# Tuning a minibinder against UDP-glucose 4-epimerase

The target is UDP-glucose 4-epimerase, possibly just one domain of it. Its binding site is built largely from loops, with some strand residues, and mixes aromatic, polar and charged groups.

Target sequence: MVSEGTPEPAATPATDDACDLGDPAALASEDTAAIPGVVDARPEVAGERASRLAFTPAAIELIERLWAMHGPLMFHQSGGCCDGSAPMCYQDGEFKTGGQDVKLGTLELPPTAGEPHPREIGFWMSREQFAVWAHTHLTIDAVPGRGSGFSLEAPEGQRFLIRSRLLT

Starting binder, 65 residues: MDIIFQILQLYPLIQPMLDEDDERYMQRMLRRAEDSDDPDSYESLFPQLQRFLRNNSEYDPARFR

Predicted structure:
């Protein structure tokens, strides 16, 4: 099919979203072994000892910038790639979490200068989406582009995205 | 002023600027707030709508610049 079956010859920005149309190549980040410096979030799902959530150095760098501008942060993932959903970044407490959410993990960053405690950033996912991704490991990355206008990073020239793989 | 009314006033302003993904996001958030018995769920939407408008003024110079 020339108009539909024509594989997009890498309309590349769309396929790099990791949630665009469920493209396995866009979701297949073999990068746990290939991206140095990923940081595992502390597990928060009951009964899980190994982390299912990690952040790349690029995501950490963007998070540091956002924290400096806005203070404490949180993330929420409301849908999946079929929903066009990316991780949303909010000021901590702005997004009300509850029984319809699962806390996947907590990213721990070194303390701000002069403060005694590490900074903690919670990452939540809707329970509905968690049921779909119950057997997946998620890596939060940041790439050039514009995030959603609802998300804090939108004016920063970078956007967050999720790279997923099956847990083994 | 009723927070739901404030959301209804802002939503038509942002709706023409929503791409498909952002529109789906808004529908998920509205459904989430409607299904919640916590009134704070609606209150968190208003700042997000205001943020969206602020961020998108830079992308529509004829309207917001």
């Amino acid at each position: 099919m020339v108009s539909e079956g024509t594989p997009e010859p890498a309309a590349t920005p769309a396929t790099d979203d990791a949630c665009d149309l469920g493209d396995p190549a866009a979701l297949a980040s073999e990068d746990t072994a290939a991206i140095p410096g990923v940081v595992d979030a502390r597990p928060e799902v009951a009964g899980e000892r190994a982390s299912r959530l990690a952040f790349t150095p690029a995501a950490i760098e963007l998070i540091e910038r956002l924290w400096a501008m806005h203070g404490p942060l949180m993330f929420h993932q409301s849908g999946g790639c079929c929903d066009g959903s990316a991780p949303m970044c909010y000021q901590d407490g702005e997004f009300k979490t509850g029984g319809q959410d699962v806390k996947l993990g907590t990213l721990e960053l070194p303390p701000t200068a002069g403060e005694p405690h590490p900074r903690e950033i919670g990452f939540w996912m809707s329970r509905e989406q968690f049921a779909v991704w119950a057997h997946t490991h998620l890596t939060i990355d940041a790439v050039p582009g514009r995030g959603s206008g609802f998300s804090l990073e939108a004016p920063e020239g970078q956007r967050f995205l999720i790279r997923s793989r099956l847990l083994t | 002023m009723d927070i739901i009314f404030q959301i209804l006033q802002l939503y038509p302003l942002i709706q023409p600027m929503l791409d498909e993904d952002d529109e789906r996001y808004m529908q998920r958030m509205l459904r989430r707030a409607e299904d919640s018995d916590d009134p704070d769920s609606y209150e968190s939407l208003f700042p997000q709508l205001q943020r969206f408008l602020r961020n998108n003024s830079e992308y529509d110079p004829a309207r917001f610049r």

All structures and outcomes here are model predictions, not experimental results. Each mutant alters the binder and is compared with the working design, the best one so far.

## S44->A and F52->L

Both sit in helix 3. S44 grazes target E94 and K96, while F52 rests on target G149 and F150 and shares a backbone hydrogen bond with G149. Do these mutations improve predicted affinity?

No, it is about equal, and neither is kept. A44 leans on target K96, and L52 retains the packing without the hydrogen bond. Small gains and losses may cancel.

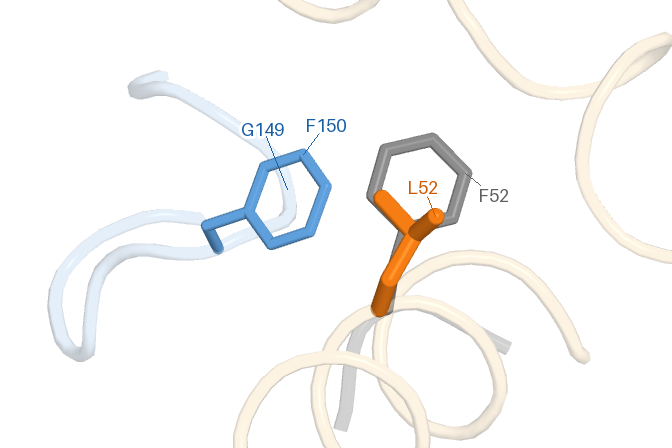
F52->L beside target G149 and F150, with the old side chain gray, the new one orange and target residues blue. Throughout, dashed lines are the polar contacts of just the one model drawn; some don't hold up in repeat predictions, and the text doesn't count them.

## L49->M and Y59->E

L49, in helix 3, skims target F150. Y59, in a loop, packs and hydrogen-bonds with target R146. Is modelled binding tighter, looser or the same?

Tighter, and both join the working design. M49 still only skims target F150, E59 finds no lasting partner, and binder R31 loses its salt bridge to target E128. The contacts leave this gain unexplained.

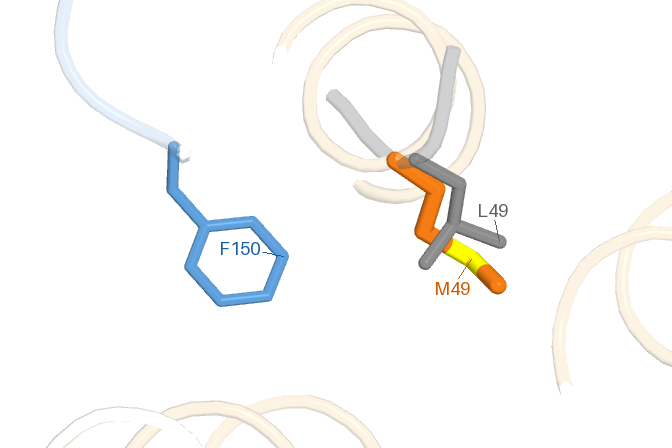
L49->M near target F150.

## D21->Q and R51->D

D21, in helix 2, touches target G84. R51, in helix 3, salt-bridges target E94, hydrogen-bonds to F150's backbone and packs on S151 and L152. Should we expect a gain in binding?

No, a loss. Q21 hydrogen-bonds to the target's G84 backbone, but D51 puts a negative charge beside target E94. Replacing attraction with repulsion is the likely cost, though the mutations are not separated.

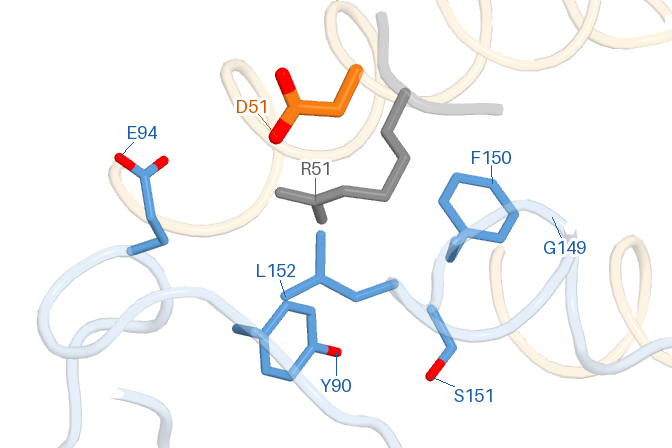
R51->D with target E94, F150, S151 and L152.

## Y25->F and N55->E

Y25, in helix 2, lies against target M88 and F150 and hydrogen-bonds to Y90. N55, in helix 3, hydrogen-bonds to the target's G149 backbone. Is this mutant a predicted improvement?

No, a step backward. F25 keeps the packing but lacks the bonding hydroxyl, E55 has no stable contact, and binder F52 also loses its bond to target G149. A weaker hold on that loop may be responsible.

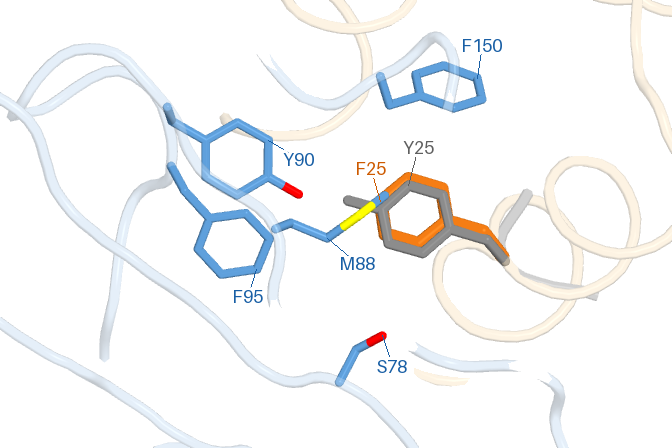
Y25->F with target M88, Y90 and F150.

## R32->H, Q48->Y and N55->D

R32, in helix 2, salt-bridges target D101, packs on F95 and Q100, and hydrogen-bonds to K96's backbone. In helix 3, Q48 bonds to target Y90 and packs on it and F150, while N55 bonds to target G149. Does computed affinity rise?

No, it falls sharply. No reliable bound arrangement emerges, so we cannot read new contacts or blame one mutation.

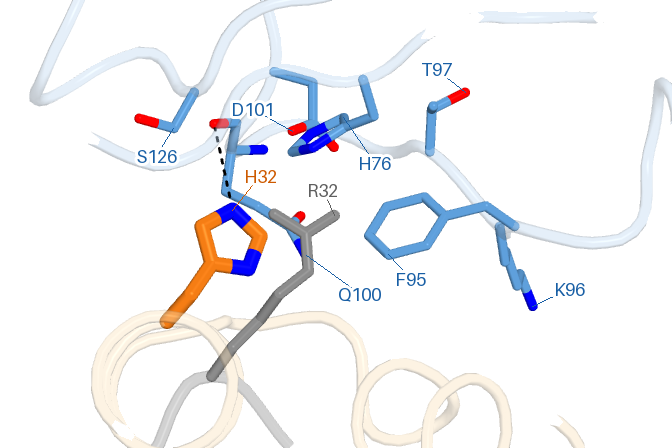
R32->H with target F95, K96, Q100 and D101.

## R32->L

Now only R32 changes, the arginine reaching across target F95 and Q100 to D101. Is predicted binding tighter, looser or unchanged?

Much looser. L32 makes no steady contact, the binder shifts, and its R28 loses hydrogen bonds to target S78 and S85. Leucine has neither arginine's reach nor its charge, which suggests that R32 anchors the binder.

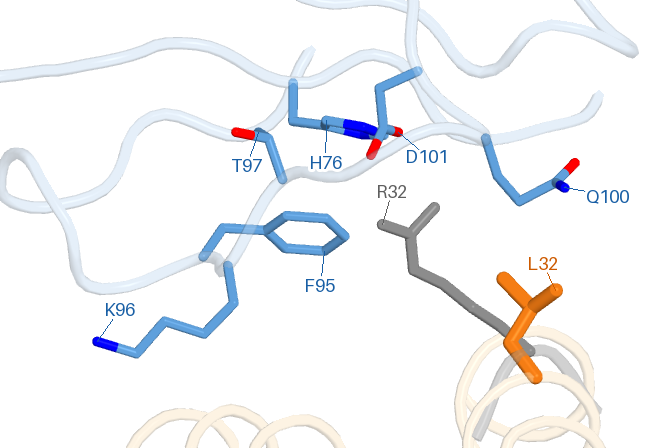
R32->L with target F95, K96, Q100 and D101.

## M49->H

M49, in helix 3, only brushes target F150. Should histidine count as a predicted gain?

No, as a large loss. H49 also just brushes target F150, but binder S44 loses a hydrogen bond to target K96, and binder R28 loses one to target S85. Perhaps a polar ring disturbs the binder's own packing where leucine and methionine fit.

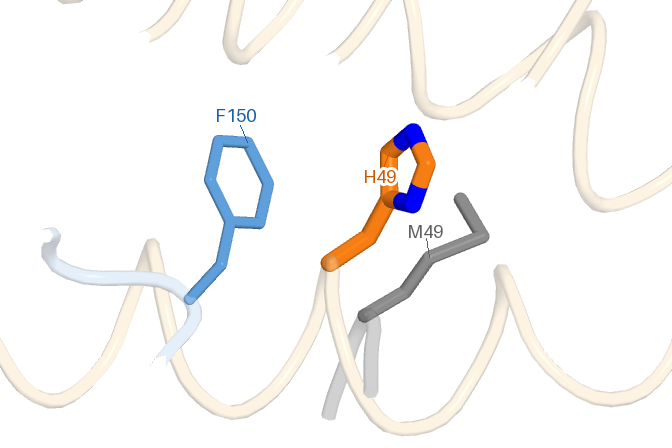
M49->H near target F150.

## S44->N

In the working design, S44 of helix 3 packs on target K96 and hydrogen-bonds to its backbone. Is asparagine expected to improve on it?

No, it sets the design back. N44 keeps both interactions and even adds packing on target F95. The contacts do not explain the loss, though the larger side chain may be crowded.

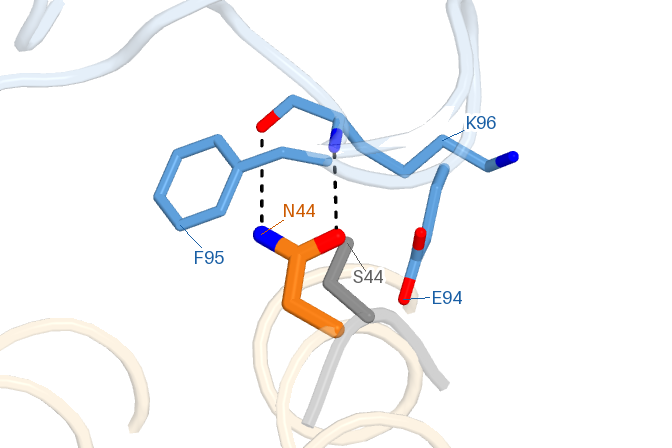
S44->N with target E94, F95 and K96.

## Y25->F, M29->Q and Q48->A

Y25 and Q48 both hydrogen-bond to target Y90 and touch F150. M29, in helix 2, rests on target F95. Does this trio give better predicted affinity?

Yes, and all three are carried forward. F25 still packs on target M88 and F150, A48 on F150, and Q29 hydrogen-bonds to target S78. The bonds to target Y90 appear dispensable, and the new polar contact may help, but no mutation earns sole credit.

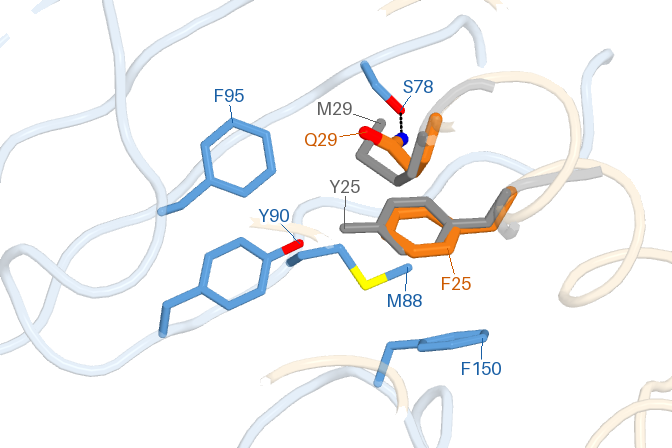
Y25->F and M29->Q with target S78, M88, Y90, F95 and F150.

## Q29->L, F64->S and R65->Q

Q29 bonds to target S78, while F64 and R65, in the binder's tail, have no regular target partners. What is the verdict on modelled binding?

Looser. L29 trades the hydrogen bond for packing on target F95, much as methionine had, and the tail stays unengaged. This hints that position 29 prefers a polar group, though the tail mutations could matter indirectly.

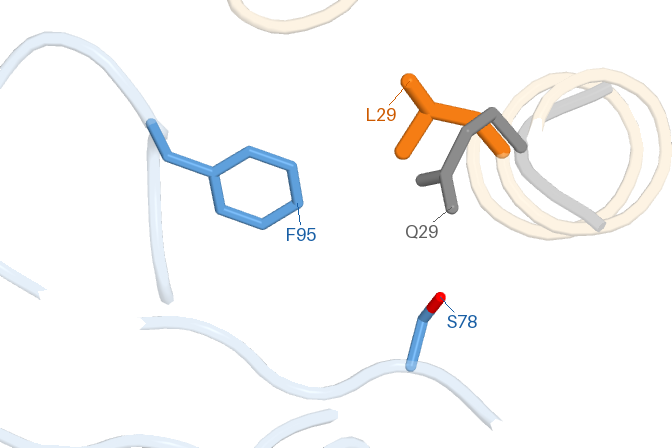
Q29->L with target S78 and F95.

## S41->D

S41, in helix 3, hydrogen-bonds to target Q100. Should we expect aspartate to gain binding?

Yes, and it enters the working design. D41 keeps the bond to target Q100. Its carboxylate may be a better acceptor, or may benefit from the positive charge of nearby target K96.

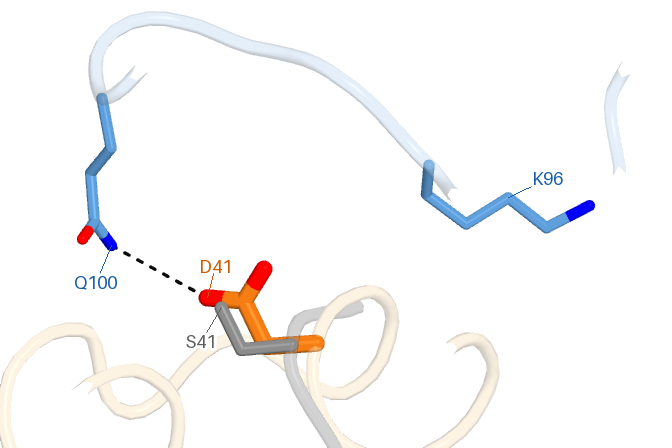
S41->D with target K96 and Q100.

## R32->F and F52->V

R32 pairs with target D101 and lies across F95 and Q100, while F52 holds target G149 and F150. Is this mutant predicted to beat the working design?

No, it falls far behind. The binder shifts, F32 settles on target K96, and V52 keeps its packing but not the backbone bond. Losing the salt bridge is a plausible cause, though either mutation could contribute.

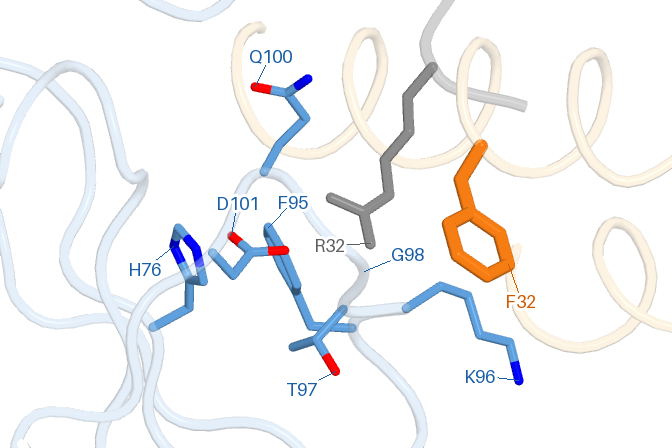
R32->F with target F95, K96, Q100 and D101.

## R32->F

Here F52 stays, and only the partner of target D101 is replaced. Does computed affinity improve?

No, it is far poorer. F32 again lands on target K96 as the binder shifts, and binder F25 leaves target M88. This mutation is damaging by itself, probably because an aromatic ring cannot replace the charge pair.

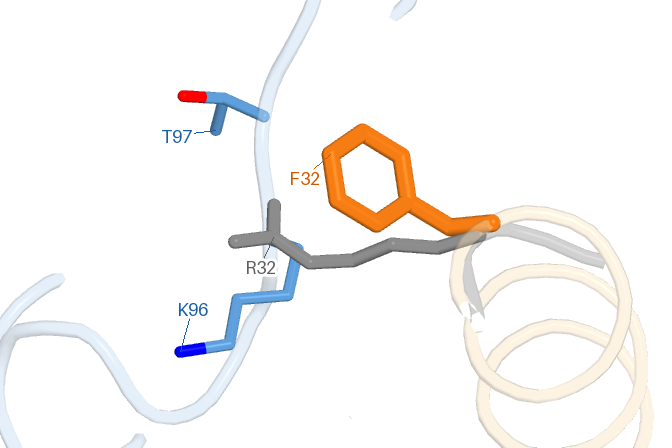
R32->F with target K96 and T97, the old binder overlaid on the new pose.

## M26->V and S44->D

M26, in helix 2, packs on target F150. S44 now touches target F95 and bonds to K96's backbone. Is predicted binding tighter, looser or the same?

Far looser. V26 still meets target F150, but D44 loses the hydrogen bond and only grazes target E94 and K96. The contacts cast more suspicion on position 44.

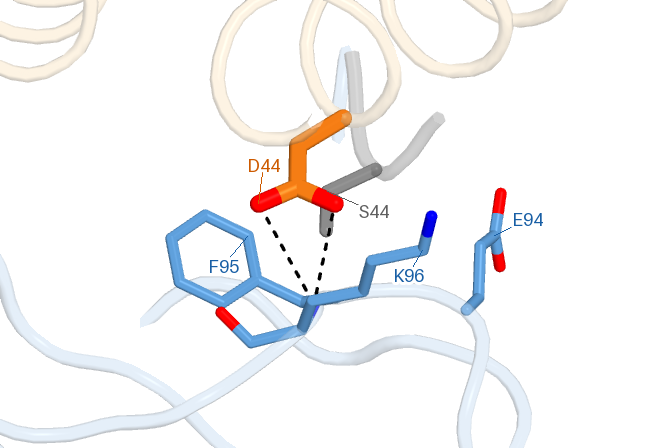
S44->D with target E94, F95 and K96.

## M26->V, F52->V and N55->D

M26 and F52 pack on target F150. F52 and N55 hydrogen-bond to target G149, and N55's backbone also bonds to target R146. Should we expect a gain?

No, a heavy loss. Both valines retain packing, but those hydrogen bonds disappear, and D55 barely reaches target P155. The grip on this target loop probably weakens, though the blame cannot be apportioned.

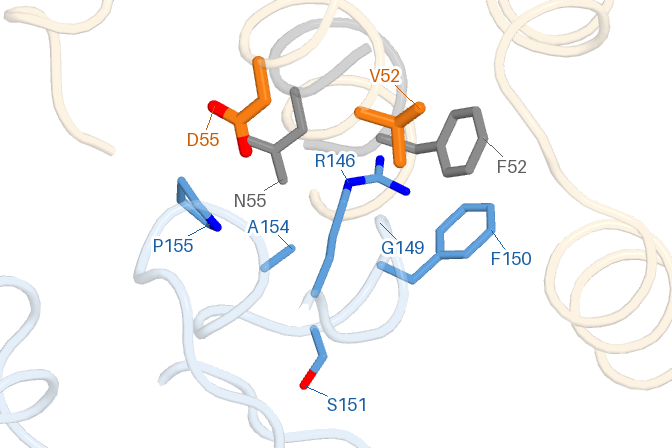
F52->V and N55->D with target R146, G149, F150 and P155.

## S44->D

This time M26 stays, and only the serine against target F95 and K96 changes. Is that a predicted improvement?

No, a long step backward. D44 scarcely touches target K96, while binder D40 loses target K96 and binder D41 loses target Q100. Aspartate alone suffices for the loss, perhaps through its extra bulk and repulsion from target E94.

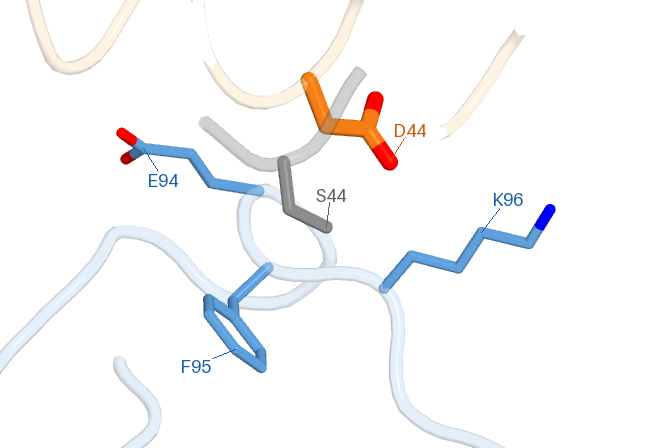
S44->D with target E94, F95 and K96.

## The resulting design

The best design carries Y25->F, M29->Q, S41->D, Q48->A, L49->M and Y59->E. Its interface is confidently modelled, and it is predicted to bind far better than the starting binder.

Final sequence: MDIIFQILQLYPLIQPMLDEDDERFMQRQLRRAEDSDDPDDYESLFPAMQRFLRNNSEEDPARFR

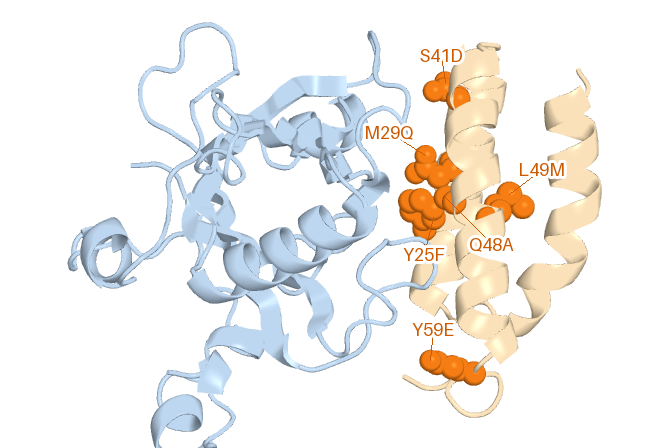
The final complex, with the target pale blue, the binder pale orange and side chains that differ from the start as orange spheres.

## What this target wants

The predictions favor nonpolar side chains around target F150, supplied by binder I14, L18, F25, M26, A48 and F52. They also favor arginines opposite the target's acids: R32 against D101 and, with less direct evidence, R51 against E94.

Hydrogen bonds complete the modelled interface. Binder R28 and Q29 meet target S78, D41 meets target Q100, and F52 and N55 hold the backbone of target G149. Position 44 does best small and uncharged, and position 49 with a flexible nonpolar side chain.

The predictions argue against leucine or phenylalanine at binder position 32, histidine at 49, and asparagine or especially aspartate at 44. Acids at 51 and 55 and valines at 26 and 52 also look unfavorable, though they appear only alongside other mutations.